The target is a bacterial DUF6883 domain-containing protein: MKLPHADRLEIPKAKVVEYLLSSTHRAGRGKAGFFSAFGFQVSSWEALADALRQQARDNAVTLSEDTPFGTRYVIEGPLAASNGRQLQVRTVWFIDEGGQVPRFVTAYPLKRRMP

The starting binder is a nanobody, numbered sequentially along its chain: EVQLVESGGGLVQPGGSLRLSCAASGRTFSIVETGWFRQAPGQEREFVALIVDDGGYTDYSDSAKGRFTISRDNAKNTVYLQMNSLKPEDTGVYFCAARLRDSVDYDYWGQGTQVTVSS

Structure prediction before any mutation:
Amino acid sequence: MKLPHADRLEIPKAKVVEYLLSSTHRAGRGKAGFFSAFGFQVSSWEALADALRQQARDNAVTLSEDTPFGTRYVIEGPLAASNGRQLQVRTVWFIDEGGQVPRFVTAYPLKRRMP
Amino acid sequence: EVQLVESGGGLVQPGGSLRLSCAASGRTFSIVETGWFRQAPGQEREFVALIVDDGGYTDYSDSAKGRFTISRDNAKNTVYLQMNSLKPEDTGVYFCAARLRDSVDYDYWGQGTQVTVSS
């Protein structure tokens, strides 16, 4: 199963610039270190946003969870860095009940792969 | 509207252990990340550990790695911080905080629980 409405993915700039790539965020430094090591920079934050969209389009939904307010989607798979390297990440998206726009929730590295 | 209540603080000798709890209530389905932070007198509040709501990602400050473990009990809407090998430098007020689905930062904070490591 693929993420519904994957042509309409919404990623707020603030989540990329102020959280995923921010070295000054209260708790985001680990993620920022991870993404920056693969060449993603605040000055070109759109590159990470585009890579996140592509990861979500290219991979099957690993888990979906219905809630009273919408559906949460978890997608595991490679995210392509601009330098040609591939990162194994989990991305999380949310579609509000009655909505048609998957909104970016978070992304983080997969630390281990199960055999 | 999320409320967070910390518990489990106390006085402990160096080398000892404590387990902190953060019980969440209210609109808990919106929480996507819970963190522990601490503040010593005269210092800024500092990051200790975080866990995402599905438990699939945790992160620790350098000072916490190897000694502290964050975990989640989904059924109880409770996040724990197991603190082992405690040092006097770990003394402070420990706060849990929650980041909601549509937020960039932590918007909800508990009142804090005191941890004192002293001989």

Every structure and every change in binding described here is a prediction, not a measurement.

The first trial changes the binder's arginine 27 to threonine and glycine 56 to alanine. Predicted binding stays about the same. In CDR1, Arg27 rests against the target's Phe69, whereas threonine finds no lasting partner. In CDR2, alanine only grazes the target's Arg90 and Tyr108, as glycine does. The Phe69 contact therefore seems to be worth little, and the starting design remains the incumbent, the best so far and the base for the next mutations.

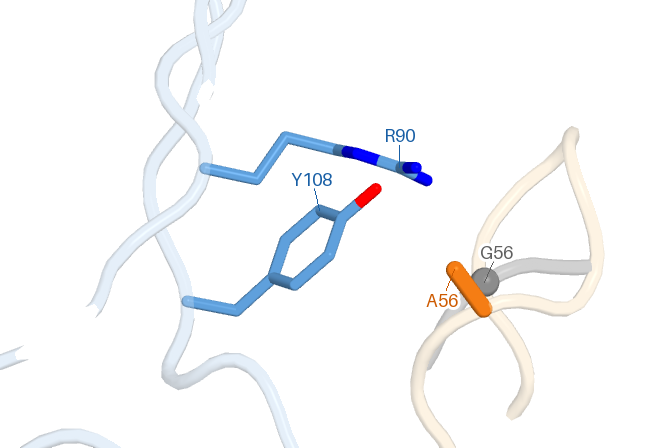
Glycine 56 to alanine, with the old residue in gray, the new one in orange, and the target's Arg90 and Tyr108 in blue. In every panel, a dashed line is a polar contact in that particular model; the text counts only contacts that most of the models share.

Next we change arginine 99 to isoleucine in CDR3, and this is predicted to strengthen binding. Arginine hydrogen-bonds to the target's helical Tyr19 and lies against it, but also brings a positive charge close to the target's Lys31. Isoleucine gives up the hydrogen bond and keeps the packing, and relief from the repulsion plausibly outweighs the loss. Nearby, the binder's Val32 and Val104 gain contacts with the target's Thr106 and Tyr19, respectively, and its Ser103 gains a backbone hydrogen bond to the target's Lys15. This design becomes the incumbent.

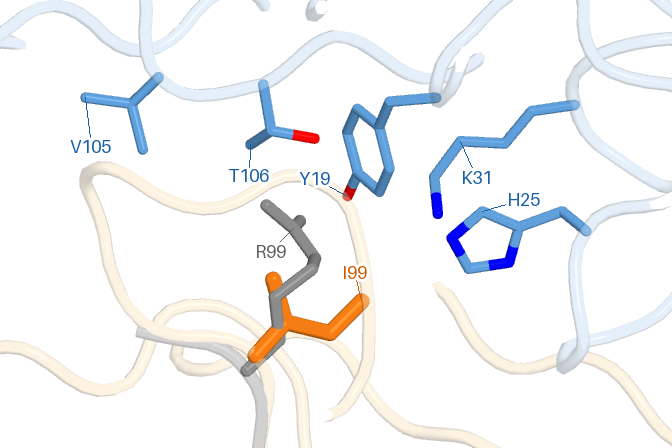
Arginine 99 to isoleucine, with the target's Tyr19, His25 and Lys31.

Now take phenylalanine 29 to threonine in CDR1, together with leucine 50 to glutamine in CDR2. The pair is predicted to stabilize the complex. Phe29 lies against Thr67 and Pro68 in a target loop, and the smaller threonine keeps only Thr67. Leu50 sits on the target's Ala27, while glutamine merely brushes that residue and Lys31. These thinner contacts hardly explain the gain, although the binder's Glu33 does now press against the target's Tyr19. We carry both mutations forward without knowing which deserves the credit.

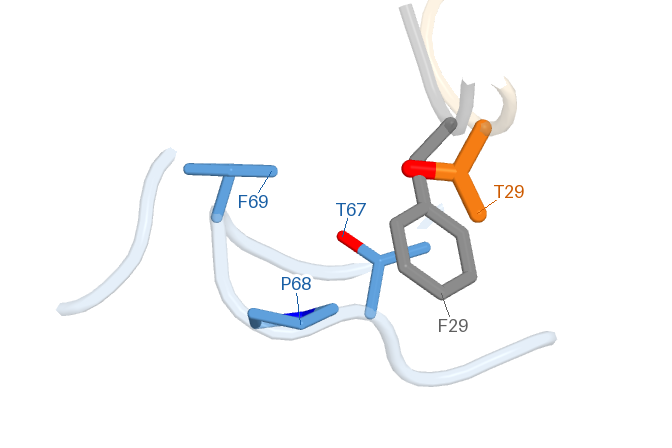
Phenylalanine 29 to threonine, beside the target's Thr67, Pro68 and Phe69.

The fourth trial combines glutamate 33 to aspartate in CDR1 with valine 104 to isoleucine in CDR3, and is predicted to weaken binding greatly. Glu33 forms a salt bridge with the target's Lys31 and a hydrogen bond with its Tyr19. Aspartate has the same charge but is one carbon shorter, and it holds neither. Val104 nestles against the target's Ala14, Lys15, Glu18 and Tyr19, and the larger isoleucine loses Lys15 and Glu18. Even conservative mutations can spoil a fit, and either could be responsible here. The incumbent stays.

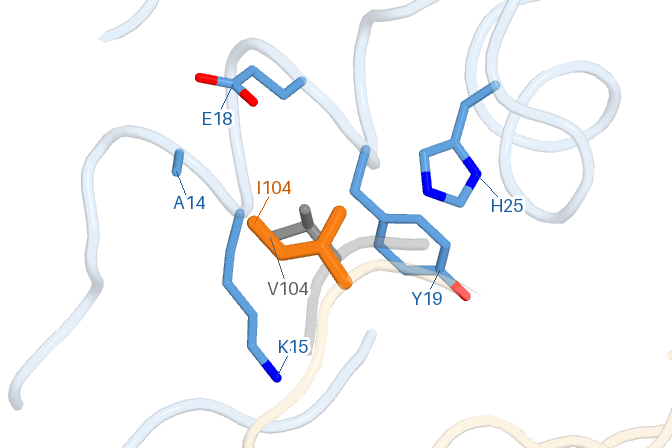
Valine 104 to isoleucine, among the target's Ala14, Lys15, Glu18, Tyr19 and His25.

We then try tyrosine 57 to phenylalanine in CDR2 and arginine 101 to proline in CDR3. Together they are predicted to destabilize the complex severely. Phenylalanine preserves the ring's contacts with the target's Lys31, Tyr108 and Pro109, and adds Gly30. Proline, however, loses the backbone hydrogen bond that Arg101 makes to the target's Lys15, along with its packing against the target's Phe94 and Val105. That makes the short, rigid proline the likelier cause, though the trial does not isolate it. Neither mutation is kept.

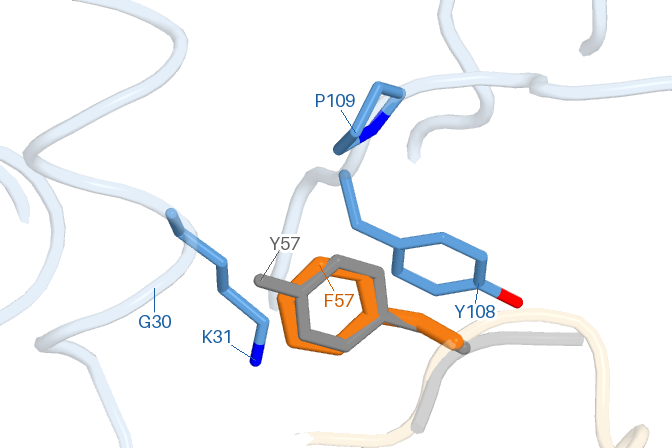
Tyrosine 57 to phenylalanine, with the target's Gly30, Lys31, Tyr108 and Pro109.

The sixth trial changes two CDR2 neighbors, glycine 56 to proline and tyrosine 57 to aspartate. The prediction is much weaker binding. This variant cannot be placed reliably on the target, so we have no new contacts to read. We can only infer that proline restricts a flexible stretch of backbone, or that a small acid cannot replace a ring lying across the target's Lys31, Tyr108 and Pro109. We return to the incumbent.

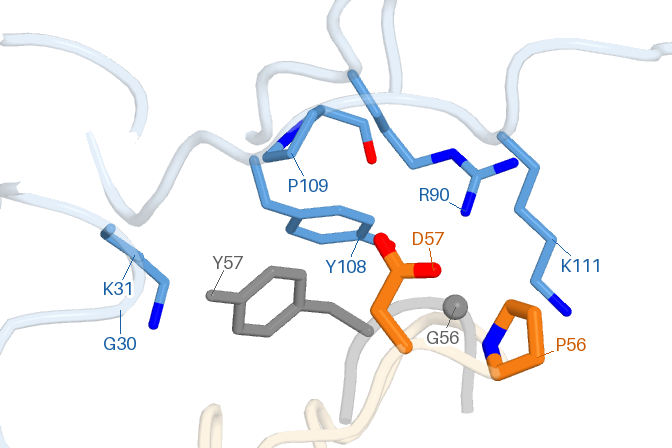
Glycine 56 to proline and tyrosine 57 to aspartate, laid onto the incumbent's pose near the target's Lys31, Arg90, Tyr108 and Pro109.

In CDR3, arginine 101 to leucine with valine 104 to isoleucine is predicted to weaken binding sharply. Leucine still covers the target's Phe94 and Val105, and it removes a positive charge near the target's Arg103, but the backbone hydrogen bond to Lys15 disappears. Ile104 keeps its backbone bond to the target's His25, yet of valine's helical partners it retains only Ala14. Hydrophobic character alone does not seem to satisfy this pair of positions, and both mutations are dropped.

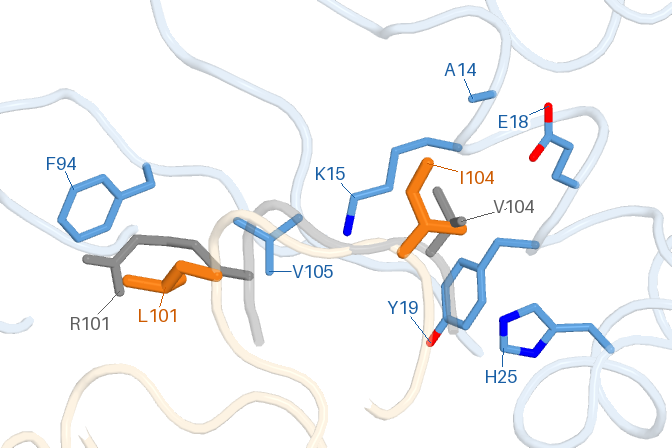
Arginine 101 to leucine and valine 104 to isoleucine, with the target's Ala14, Lys15, His25, Phe94 and Val105.

The eighth trial pairs glutamate 33 to leucine with arginine 101 to leucine. A large destabilization of the complex is predicted, and no trustworthy binding arrangement emerges. Chemically, a leucine side chain can supply neither the hydrogen bond to the target's Tyr19 nor the salt bridge to its Lys31 that Glu33 provides. With Arg101 also gone, we cannot apportion the loss. The incumbent holds.

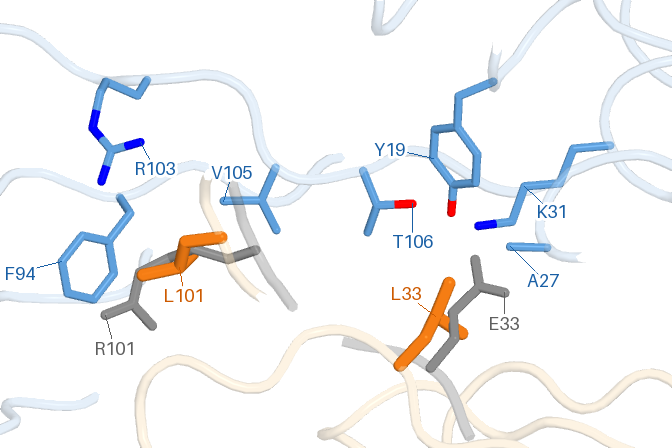
Glutamate 33 to leucine and arginine 101 to leucine, with the target's Tyr19, Lys31, Phe94 and Arg103.

Glutamate 33 to leucine comes next with valine 104 to methionine, and the combination is predicted to weaken binding drastically. Again the binder's placement is too uncertain to assign contacts. Besides removing the carboxylate of Glu33, this trial puts a long, flexible side chain where compact valine fits against the target's helix. Either change could plausibly disrupt the interface, and we keep neither.

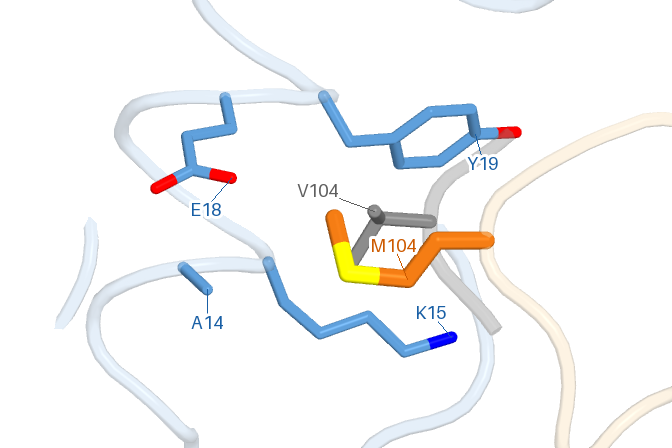
Valine 104 to methionine, beside the target's Ala14, Lys15, Glu18 and Tyr19.

In the tenth trial we change valine 32 to isoleucine in CDR1 and serine 103 to methionine in CDR3. The predicted stability of the complex is essentially unchanged. Isoleucine keeps valine's contact with the target's Val105 but loses Thr106. Methionine retains serine's hydrogen bond to the target's Lys15, which is made through the backbone and so presumably depends little on the side chain. The incumbent stays as it is.

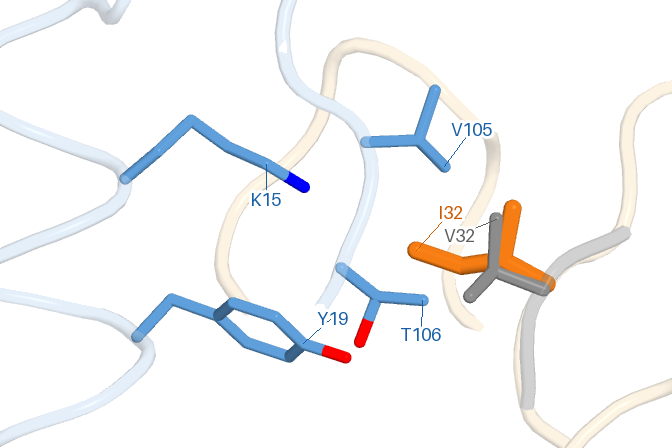
Valine 32 to isoleucine, with the target's Lys15, Tyr19, Val105 and Thr106.

Arginine 27 to glutamine, alone in CDR1, is predicted to leave binding about where it is. Glutamine leans on the target's Phe69 just as arginine does. Taken with the earlier threonine, this suggests that the position needs no positive charge and contributes little. The incumbent keeps Arg27.

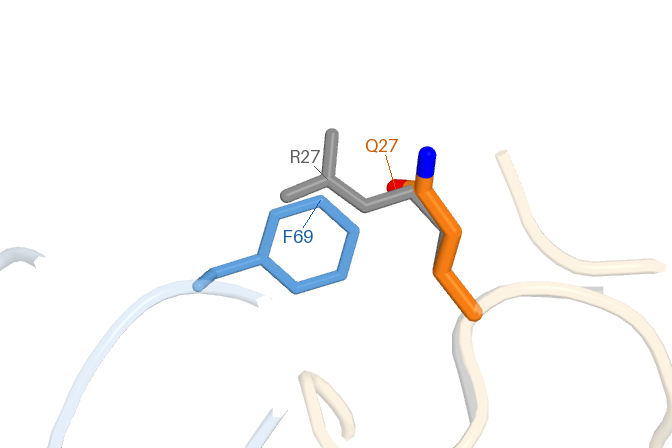
Arginine 27 to glutamine, next to the target's Phe69.

The twelfth trial changes aspartate 102 to leucine in CDR3, with no appreciable effect on predicted binding. Asp102 forms a salt bridge with the target's Arg103, which leucine only skims. At the same time, the binder's Arg101 no longer sits close to that like charge, so a lost attraction and a lost repulsion may cancel. Salt bridges can also be worth little when water competes for both partners. The mutation is not adopted.

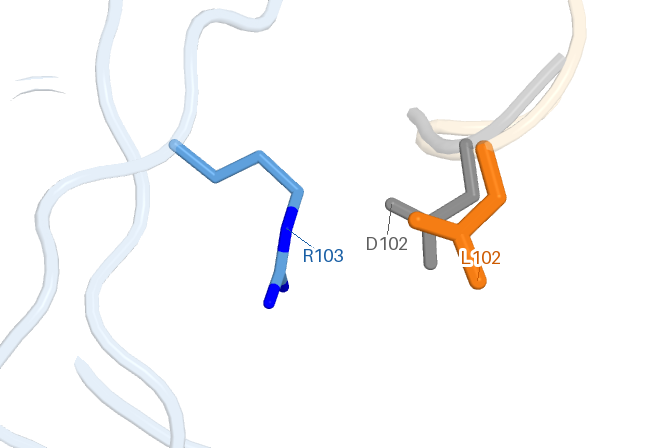
Aspartate 102 to leucine, next to the target's Arg103.

Now we change glutamate 33 to valine in CDR1. This is predicted to destabilize the complex greatly. Valine scarcely reaches the target's Tyr19, and both the hydrogen bond to that residue and the salt bridge to the target's Lys31 vanish. The binder's Asp105 and Tyr106 also lose packing against the target's Arg26 and His25, respectively. Here a single mutation shows that Glu33 matters, and the aspartate and leucine variants fit the inference that it needs both its reach and its charge. Glu33 stays.

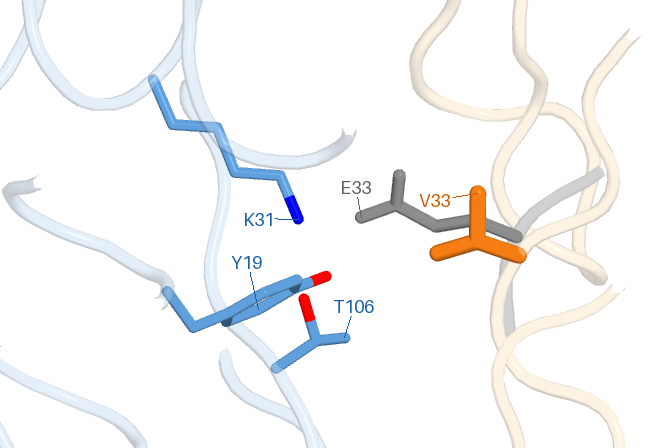
Glutamate 33 to valine, with the target's Tyr19, Lys31 and Thr106.

The fourteenth trial joins glycine 56 to tryptophan in CDR2 with tyrosine 106 to leucine in CDR3. Binding is predicted to weaken substantially. Tryptophan makes real contact with the target's Arg90 and Tyr108, which glycine hardly does, but the binder's Asp54 loses its salt bridge to Arg90. Leucine gives up tyrosine's hold on the target's His25 and Arg26 and meets Ala27 instead. The new packing apparently fails to repay what is displaced, and both mutations are set aside.

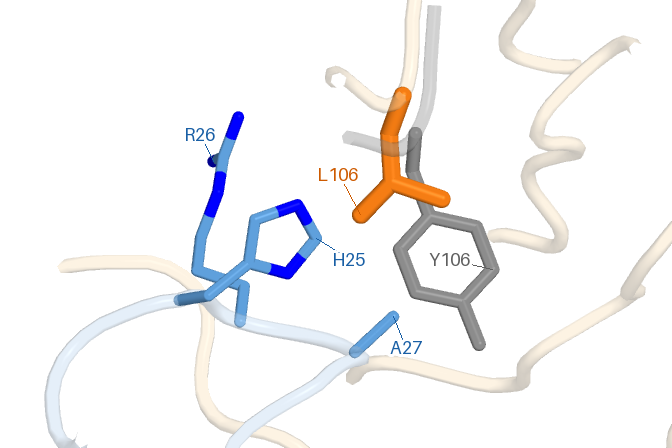
Tyrosine 106 to leucine, beside the target's His25, Arg26 and Ala27.

Within CDR2, valine 52 to threonine with aspartate 59 to asparagine is predicted to strengthen binding. Threonine has nearly the shape of valine and keeps its contact with the target's Tyr108. Asp59 only brushes the target's Ala27 and Gly30, whereas asparagine hydrogen-bonds to the backbone of Ala27. An amide can donate a hydrogen bond where a carboxylate cannot, which may explain the gain, though the two mutations are not separated. The binder's Asp53 also regains a salt bridge with the target's Arg72, but it does so in several losing variants too. This design is the new incumbent.

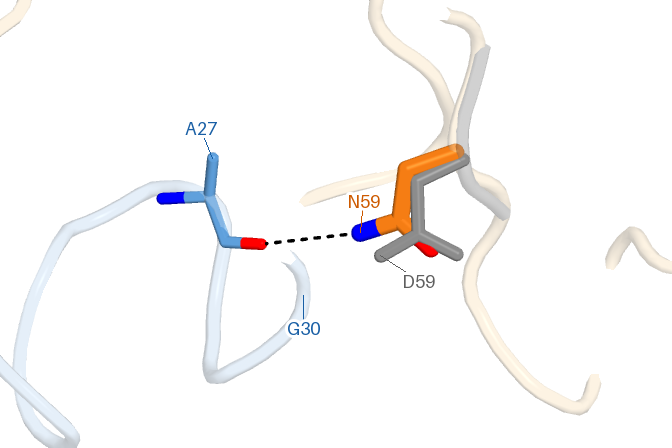
Aspartate 59 to asparagine, with the target's Ala27 and Gly30.

The sixteenth trial changes arginine 101 to histidine in CDR3, and the complex is predicted to be far less stable. Histidine still lies against the target's Phe94 and Val105 but, like proline and leucine, lacks the backbone hydrogen bond to Lys15. Farther away, the binder's Asn59 loses its bond to the target's Ala27. Arginine may be holding the loop in a favorable position despite the like charge nearby, and it stays in the incumbent.

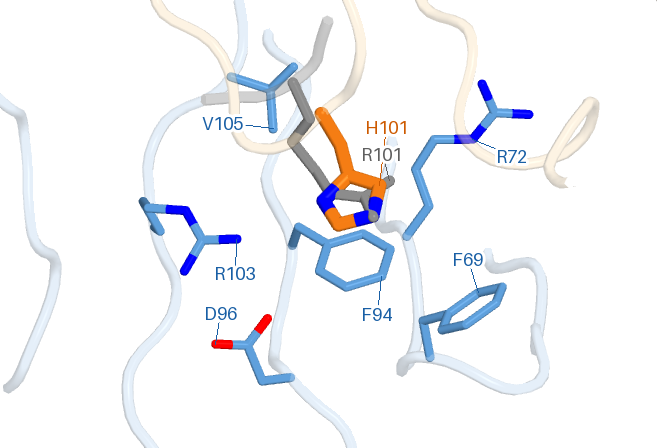
Arginine 101 to histidine, among the target's Phe94, Asp96, Arg103 and Val105.

Next come tyrosine 57 to serine in CDR2 and serine 103 to arginine in CDR3, which are predicted to weaken binding severely. No dependable model of this complex results. In the incumbent, Tyr57 hydrogen-bonds to the backbone of the target's Lys31 and spreads across Lys31, Tyr108 and Pro109, a span that serine is probably too small to cover. The new arginine might also be repelled by the target's Lys15. Both explanations remain conjecture, and neither mutation is kept.

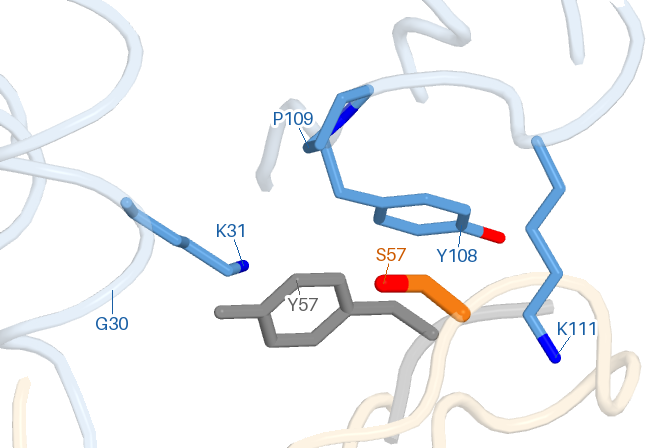
Tyrosine 57 to serine, with the target's Gly30, Lys31, Tyr108 and Pro109.

The eighteenth trial changes glutamine 50 to asparagine in CDR2 and isoleucine 99 to proline in CDR3. It is predicted to destabilize the complex considerably. Asparagine turns a glancing contact into a hydrogen bond with the backbone of the target's Ala27. Proline loses isoleucine's light touch on the target's Tyr19 and His25, and the binder's Val32, Glu33 and Ser103 each lose a contact. That spread suggests proline distorts the base of CDR3, although asparagine could share the blame. The incumbent stands.

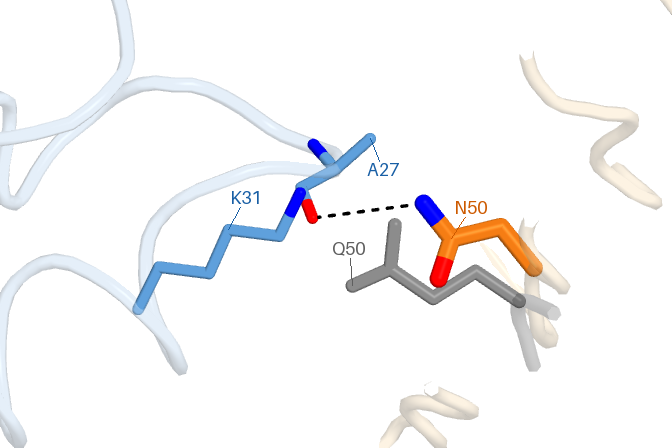
Glutamine 50 to asparagine, near the target's Ala27 and Lys31.

The best design overall is thus the one from the fifteenth trial, predicted to bind far more strongly than the start. It carries phenylalanine 29 to threonine, leucine 50 to glutamine, valine 52 to threonine, aspartate 59 to asparagine and arginine 99 to isoleucine.

Its sequence is: EVQLVESGGGLVQPGGSLRLSCAASGRTTSIVETGWFRQAPGQEREFVAQITDDGGYTNYSDSAKGRFTISRDNAKNTVYLQMNSLKPEDTGVYFCAAILRDSVDYDYWGQGTQVTVSS

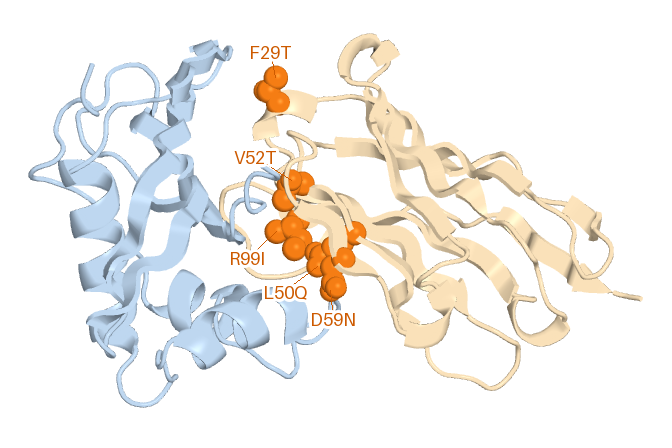
The whole final complex, with the target in pale blue, the binder in pale orange, and the side chains that differ from the start as orange spheres.

So what does this target want from a binder? The predictions most clearly favor glutamate at 33, reaching the target's Tyr19 and Lys31, and arginine at 101, lying across its Phe94 and Val105. At 99, near the target's Lys31, they prefer uncharged isoleucine to arginine. On the less direct evidence of paired mutations, they favor compact valine at 104 against the target's helix, aromatic rings at 57 and 106, and a hydrogen-bond donor at 59. In the modelled complex, the binder's Asp53 and Asp54 also pair with the target's Arg72 and Arg90, and its framework residues Phe37, Phe47 and Trp109 cover the target's Arg26 and Ala27, though no trial mutates these positions.

Binder positions 27, 32, 102 and 103 tolerate the replacements tried. The predictions argue against shortening or neutralizing Glu33 and against replacing Arg101. More tentatively, they argue against enlarging Val104, shrinking Tyr57, putting tryptophan at 56, and placing proline at 56, 99 or 101.